Biochemist: How does a nanobody grip a surface that mixes greasy side chains and exposed backbone with charges of both signs? The target is an XRE-family transcriptional regulator from Kyrpidia, possibly just one domain of it.

Target: MTGLTRLEILRRARGWTQTDVSRMIGVSGGLISHIERRVRSSYPKLRRALSELYGVPEESLFDDLGMARLIDAEALRRLAG

Starting nanobody: QVQLVESGGGLVQAGGSLRLSCAASGSISSFYSSGWYRQAPGKQRELVATITSDGYTFYADSVKGRFTISRDNAKNTVYLQMNSLKPEDTAVYYCRHSQQYGDDYDDYWGQGTQVTVSS

A model of the two together, with the target as the first chain:
């Protein structure tokens, strides 16, 4: 598996499962998995709910097409630095 | 049509307690998830606590051990007991109910109630 999404990293940093997140915001567990794995794009109210859950702007989590952003090497180096 | 009415906000000194209530009325299907969010001036709205119909609870790290969420299904009401309040808890608190529907969900929001914690 190549590339982790910023969503998955934020979730794992909190010690949460995908099921935990789905219960926190009231959506299906499969939806969280599909969004994090970039199987499907997100929709506006889901993006807002996840932004509010993780405390970061929507544009940090999702691109203009609503797909979850991948973490990149530059971002990882800054976080590790 | 669902209407949510929040109550219980106000001004309280640090270390004090408040209990927020959110009563739902109207054409109500059973809610899957109920919760409280808050928004302080100049900040993004954040999730504070969630309770699901099967009893799962979640609390933001900043409120764990101090806040307790509960629900009364017979009254269609969700509560937030807030103890050991801090000035950092000052915000407008919003009640939310949601019902999952396929790959989407319907959600309903209250108008918000102000909580102000003075030092």
């Amino acid at each position: 598996m190549t590339g982790l999404t910023r969503l998955e990293i934020l979730r794992r940093a909190r010690g949460w499962t995908q099921t935990d997140v789905s219960r926190m915001i009231g959506v299906s567990g499969g939806l969280i998995s599909h969004i994090e794995r970039r199987v499907r794009s997100s929709y506006p109210k889901l993006r807002r709910a996840l932004s509010e859950l993780y405390g970061v702007p929507e544009e940090s989590l999702f691109d203009d097409l609503g797909m979850a952003r991948l973490i990149d090497a530059e971002a990882l180096r800054r976080l590790a630095g | 049509q669902v209407q949510l009415v929040e109550s219980g906000g106000g001004l309280v000194q640090a270390g004090g307690s408040l209990r927020l209530s959110c009563a739902a009325s109207g054409s109500i299907s059973s809610f899957y998830s109920s919760g409280w969010y808050r928004q302080a001036p100049g900040k993004q709205r954040e999730l504070v606590a969630t309770i699901t119909s099967d009893g799962y609870t979640f609390y933001a790290d900043s409120v764990k051990g101090r806040f307790t969420i509960s629900r009364d299904n017979a009254k269609n009401t969700v509560y937030l007991q807030m103890n050991s309040l801090k000035p950092e808890d000052t915000a407008v608190y919003y009640c939310r109910h949601s019902q999952q529907y396929g790959d989407d969900y319907d959600d309903y929001w209250g108008q918000g109630t102000q909580v102000t914690v003075s030092s």

Structural biologist: Every structure and outcome here is computed, so however plausible, none is a measurement. Numbering runs sequentially along each chain, with no antibody scheme. Each trial alters the parent, the best binder so far.

Biochemist: Take Y56E, in CDR2, where the tyrosine rests against target R23.

Structural biologist: Predicted affinity is far lower, and no convincing complex forms. Glutamate could pair with arginine, but apparently cannot replace the ring here.

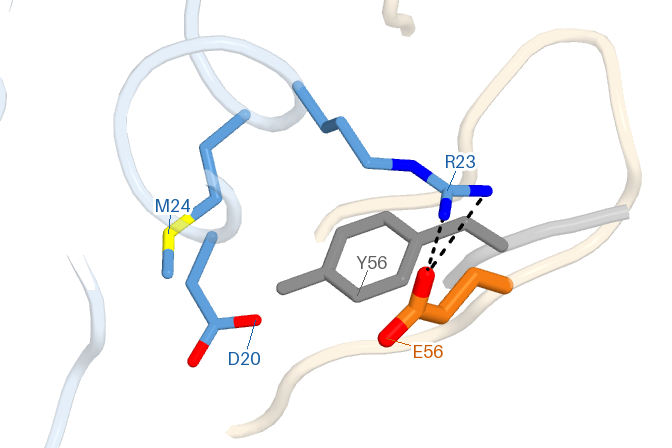
Y56E near target D20, R23 and M24, with the old side chain gray, the new orange and target residues blue. These views use one predicted model apiece and draw its polar contacts as dashes; the text counts only contacts that most of the models share.

Biochemist: What about D104K? This CDR3 aspartate touches target Y43 and forms a salt bridge with K45.

Structural biologist: It comes out far behind in the prediction, with no reliable placement. Lysine facing lysine probably turns attraction into repulsion.

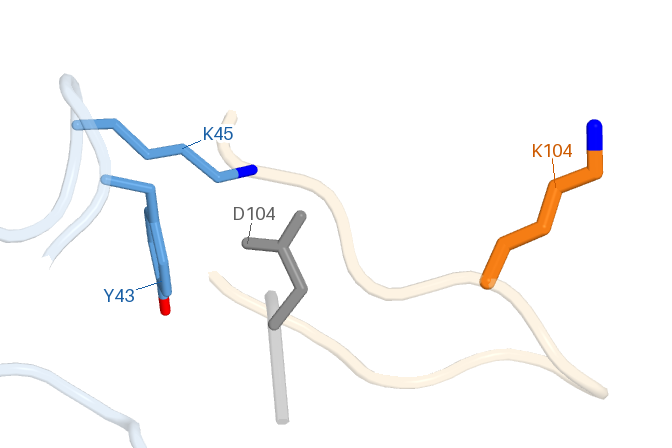
D104K laid onto the parent's pose, near target Y43 and K45.

Biochemist: F58W enlarges a CDR2 ring lying on target W16 and M24.

Structural biologist: Predicted affinity is higher, so this becomes the parent. Tryptophan keeps both partners and may cover that hydrophobic patch more fully.

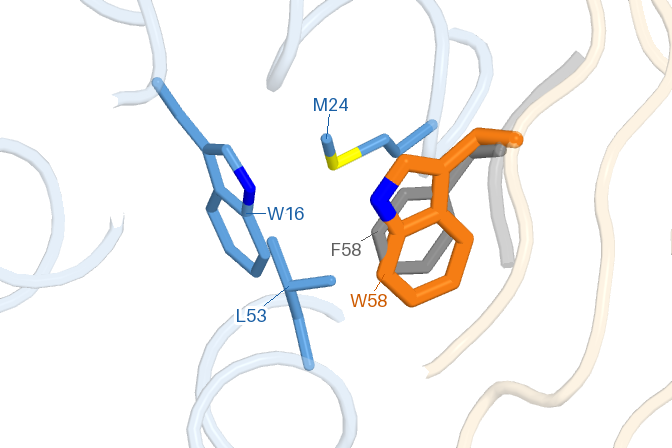
F58W beside target W16, M24 and L53.

Biochemist: And T50S? That CDR2 threonine packs against target M24 and hydrogen-bonds to its backbone.

Structural biologist: It falls behind in the prediction. Serine only grazes R23 and M24, suggesting that threonine's methyl group supplies packing and helps orient the hydroxyl.

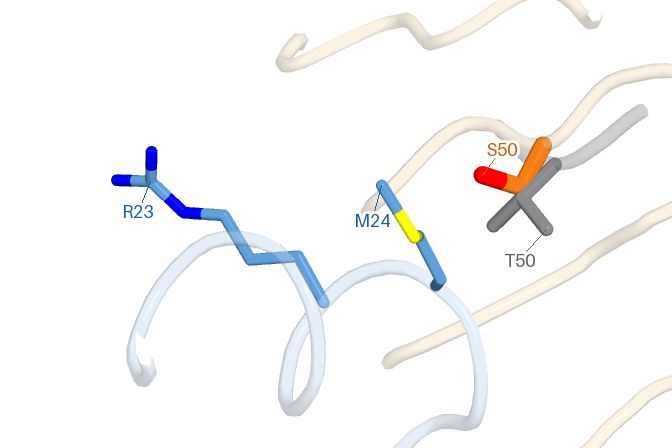
T50S near target R23 and M24.

Biochemist: Consider S33Q+D107H. S33, in CDR1, brushes target R23, M24 and G26; D107, in CDR3, pairs with target K45.

Structural biologist: Predicted affinity is essentially unchanged, and the parent stays. Glutamine bonds to the M24 backbone and contacts I25 and G26, while histidine loses the salt bridge. Gain and loss may cancel.

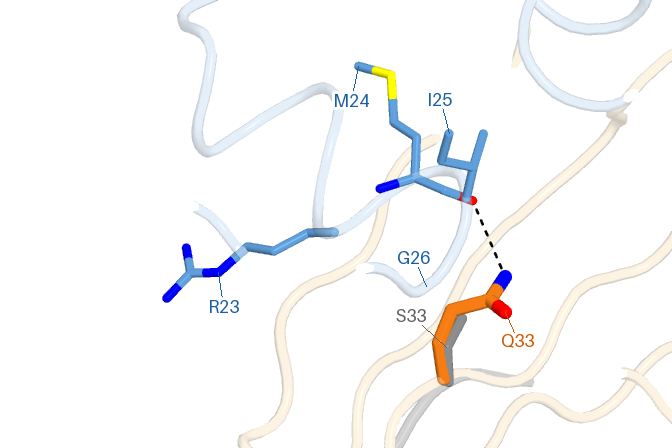
S33Q among target R23, M24, I25 and G26.

Biochemist: T50A+S98D changes the threonine on target M24 and a CDR3 serine skimming target I25 and G26.

Structural biologist: The pair comes out far behind in the prediction, without a dependable complex. Alanine cannot make threonine's hydrogen bond, and aspartate may bring charge too near backbone carbonyls. Either could be responsible.

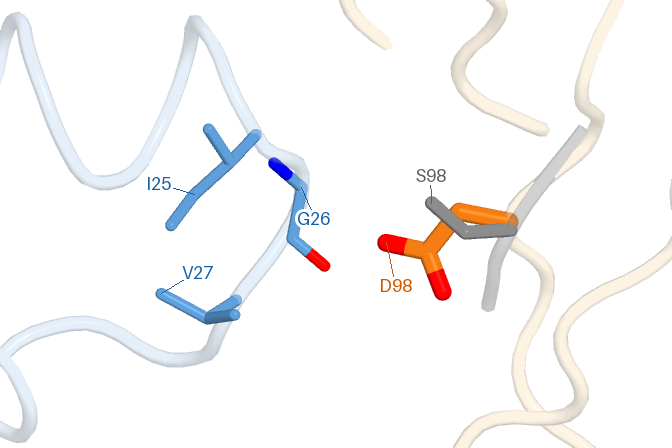
S98D laid onto the parent's pose, near target I25, G26 and V27.

Biochemist: D107E lengthens the acid paired with target K45. What follows?

Structural biologist: It comes out ahead in the prediction and is kept. Glutamate leaves K45 and only brushes target R48 and A49. Binder S33 and R96 gain hydrogen bonds to the M24 backbone, and Y56 to target D20, while binder Q44 and T50 lose theirs. The benefit may lie in this resettling, since glutamate's own contacts explain little.

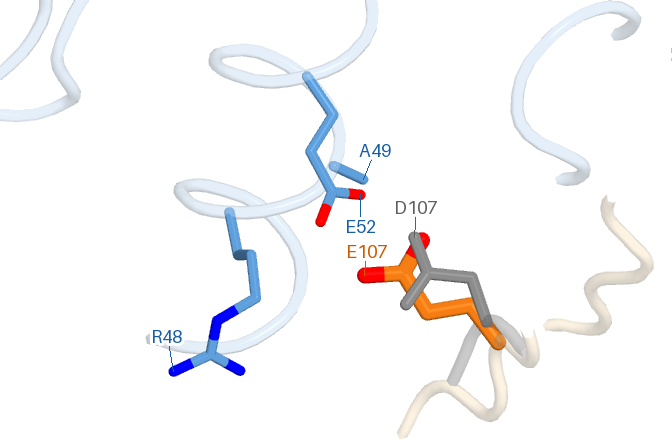
D107E near target R48, A49 and E52, with the old binder laid onto the new pose.

Biochemist: What of Y56R, with the tyrosine now touching both target D20 and R23?

Structural biologist: Predicted affinity is much lower, with no trustworthy pose. In this parent, losing the ring and placing a positive charge beside R23 may outweigh any attraction to D20.

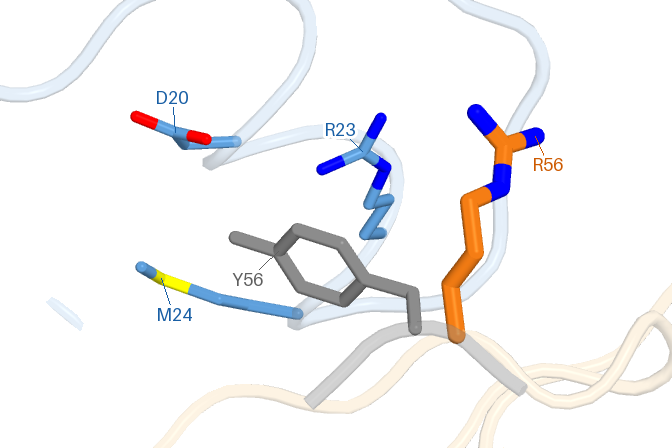
Y56R near target D20, R23 and M24.

Biochemist: In S33R+T52A, the serine bonds to the target backbone at R23 and M24, and the CDR2 threonine leans on R23.

Structural biologist: This lands far behind in the prediction, and the placement is uncertain. Arginine might crowd the backbone or repel R23, while alanine offers less packing; their effects cannot be separated.

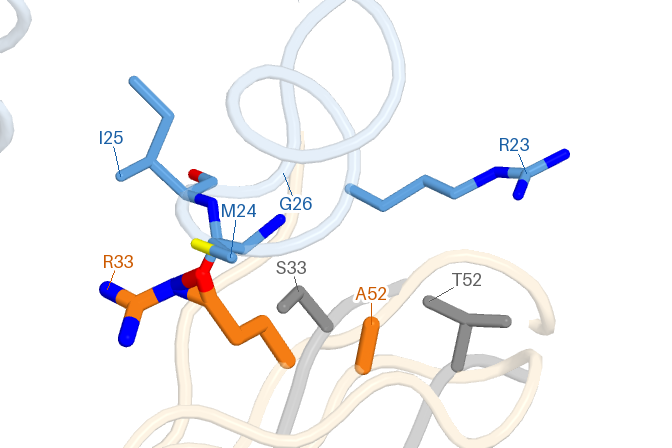
S33R+T52A near target R23, M24, I25 and G26.

Biochemist: And T52I+S98R? T52 touches target R23, and S98 now bonds to the target's I25 backbone.

Structural biologist: Predicted affinity is far lower. Both new residues keep those contacts, but binder S33 loses its bonds to the target backbone. The added bulk may displace neighbors.

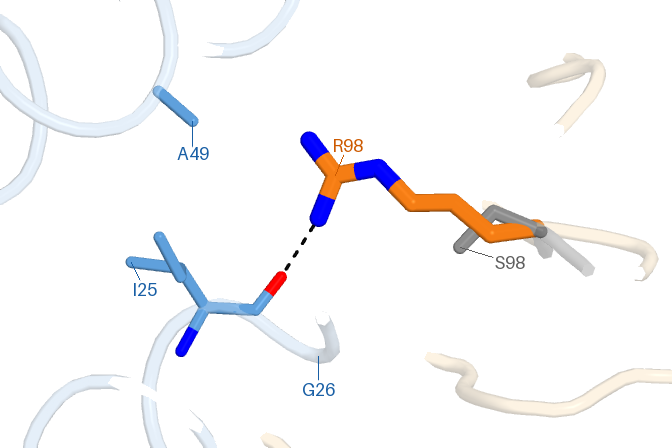
S98R near target I25, G26 and A49, with the old binder laid onto the new pose.

Biochemist: Take T50S+W58L+Y105P. T50 now only grazes the target, and W58 covers its W16 and M24. Y105, in CDR3, lies among target I25, V27, Y43, K45 and A49.

Structural biologist: The trio finishes far behind in the prediction. Serine touches M24, leucine loses W16, and proline keeps only V27 and a backbone bond to K45. Removing two aromatic rings probably costs packing, though neither loss is isolated.

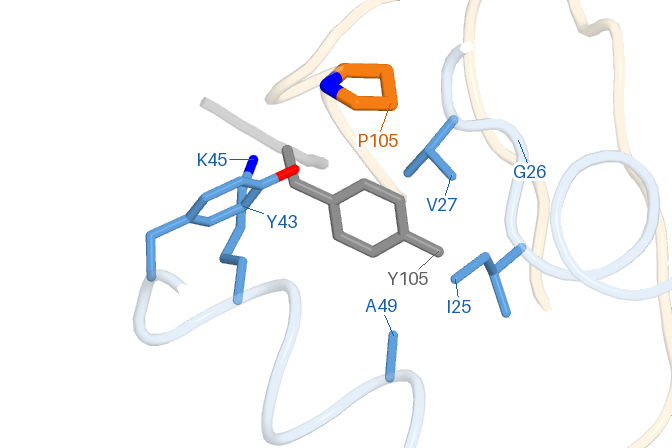
Y105P among target I25, G26, V27, Y43, K45 and A49.

Biochemist: How does T52W fare, replacing the threonine against target R23?

Structural biologist: Predicted affinity is much lower, and no credible complex emerges. Tryptophan can stack on arginine, but may be too large here.

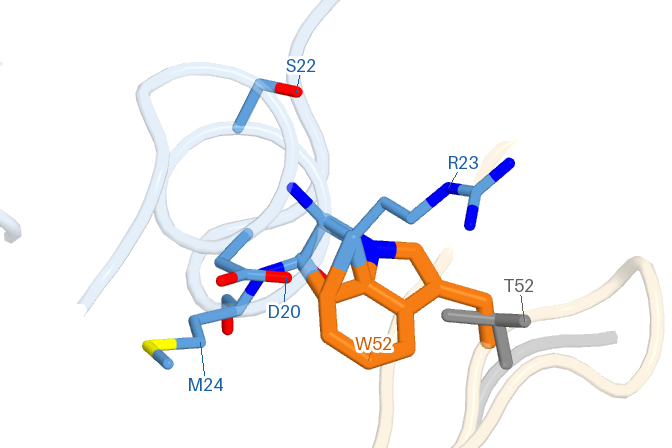
T52W near target D20, S22, R23 and M24.

Biochemist: Y56Q puts a neutral amide where tyrosine meets target D20 and R23.

Structural biologist: It comes out far behind in the prediction. Glutamine still touches R23 but loses the D20 bond. In this parent, a flexible polar group seems a poor stand-in for tyrosine.

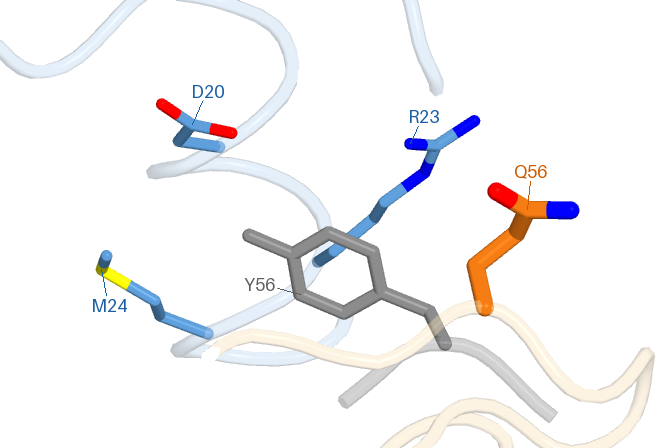
Y56Q near target D20, R23 and M24.

Biochemist: What about S98K+Y105W? Both old residues bond to the target's I25 backbone, and the tyrosine nestles between its V27, Y43 and K45.

Structural biologist: Predicted affinity is far lower, with no settled pose. Both replacements are larger, so crowding at either position is plausible.

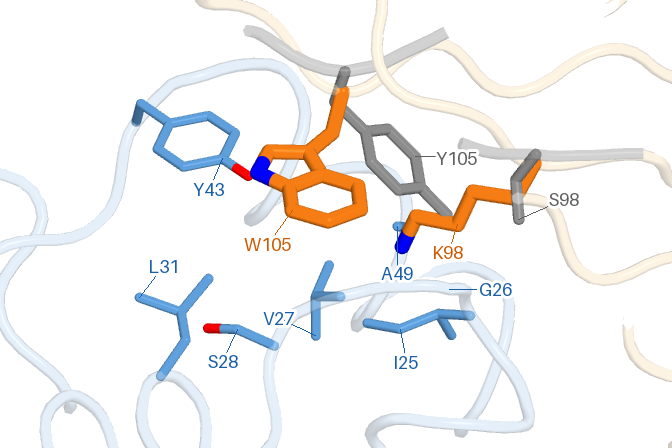
S98K+Y105W laid onto the parent's pose, near target I25, G26, V27, S28 and Y43.

Biochemist: And Y56R+Y105F? One tyrosine contacts target D20 and R23; the other sits in that pocket, bonding to the target's I25 backbone.

Structural biologist: The pair comes out ahead in the prediction and becomes the parent. Phenylalanine gives up the I25 hydrogen bond and A49 contact but reaches target L46, while arginine sits near the like-charged R23. Since Y56R alone did badly in the same parent, Y105F appears to make the difference, perhaps because the pocket prefers a ring without a hydroxyl.

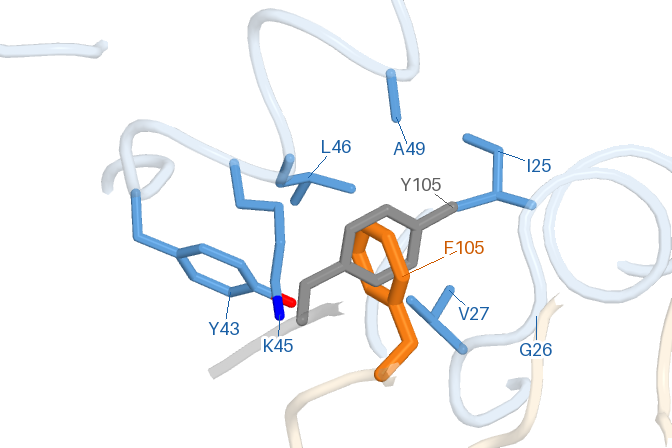
Y105F among target I25, V27, Y43, K45, L46 and A49.

Biochemist: Consider S53D+W58F+Q100G. S53, in CDR2, has no steady partner; W58 touches target W16, D20, R23 and M24; Q100, in CDR3, lies against target V27 and S28.

Structural biologist: Predicted affinity is higher, and all three carry forward. Aspartate still has no steady contact, and phenylalanine keeps every partner except R23. G100 bonds backbone to backbone with target G26, as binder G102 now does with S28. Glycine may let the loop lie closer, but no single substitution can be credited.

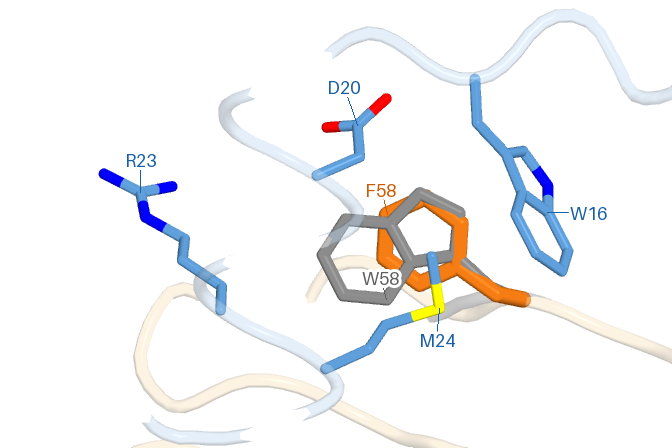
W58F beside target W16, D20, R23 and M24.

Biochemist: R96M+G100N changes two CDR3 residues that bond to the target backbone, R96 at M24 and I25, and G100 at G26.

Structural biologist: It falls far behind in the prediction. Methionine makes no steady contact, and asparagine touches G26 without the backbone bond. Losing those hydrogen bonds is the likely cost.

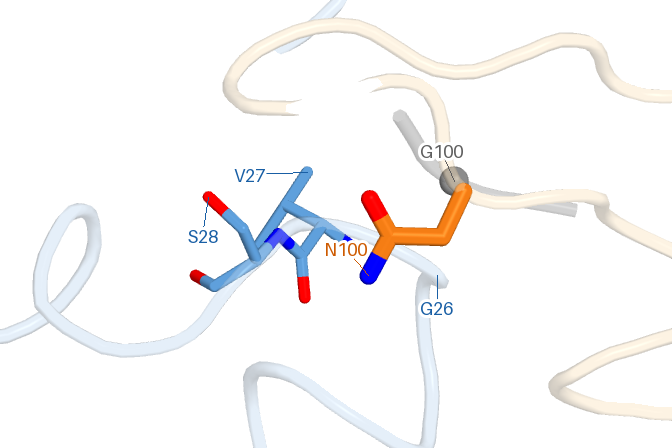
G100N near target G26, V27 and S28.

Biochemist: What happens with F58L+F105Y? F58 rests on target W16, D20 and M24, and F105 fills the pocket reaching target Y43 and L46.

Structural biologist: Predicted affinity is much lower. Leucine loses W16, while tyrosine gains a hydrogen bond to the K45 backbone but loses Y43 and L46. Poorer packing at either site could explain it.

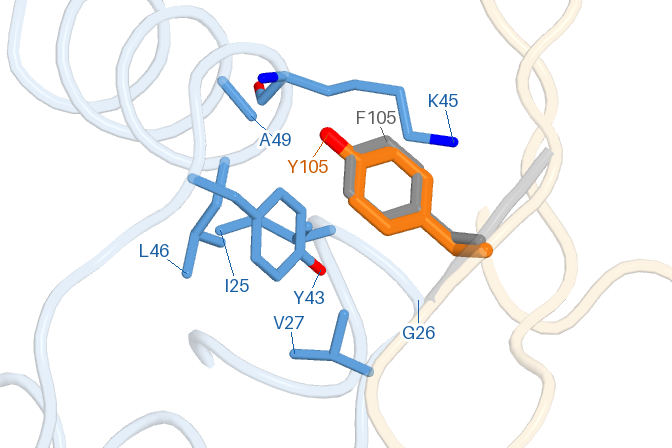
F105Y among target I25, V27, Y43, K45, L46 and A49.

Biochemist: Which design is best overall?

Structural biologist: The one carrying S53D+Y56R+Q100G+F105 in place of Y105, together with D107E, and with position 58 back at phenylalanine. Its predicted affinity is far higher than the start's, and its interface is confidently modelled. Binder R56 now forms a salt bridge with target D20, and E107 with target R48.

Final nanobody: QVQLVESGGGLVQAGGSLRLSCAASGSISSFYSSGWYRQAPGKQRELVATITDDGRTFYADSVKGRFTISRDNAKNTVYLQMNSLKPEDTAVYYCRHSQGYGDDFDEYWGQGTQVTVSS

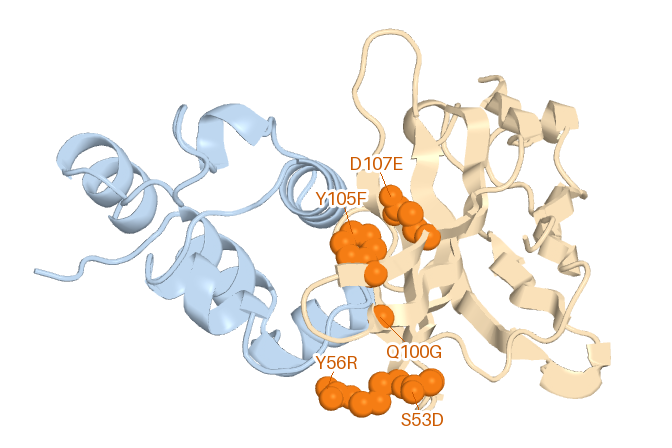
The whole final complex, with the target pale blue, the binder pale orange and side chains that differ from the start as orange spheres.

Biochemist: So what does this target want from a binder?

Structural biologist: The predictions favor two aromatic anchors: phenylalanine or tryptophan at binder position 58, on target W16 and M24, and phenylalanine at 105, among target I25, V27, Y43 and L46. The target's exposed backbone from M24 to S28 suits hydrogen bonds from binder S33, R96, S98, G100 and G102. Threonines at binder positions 50 and 52 supply compact packing.

Around that core, binder acids at 103, 104 and 107 meet target R40, K45 and R48, while framework Y37, Q44 and R45 engage target S51 and E52. Binder position 56 depends on context, with tyrosine favored until arginine is accompanied by F105.

The predictions argue against a positive charge at 104, glutamate or glutamine at 56, serine at 50 and bulk at 52. Large or charged residues at 98, and losing either aromatic anchor, also look unfavorable, though that evidence comes only from combined substitutions.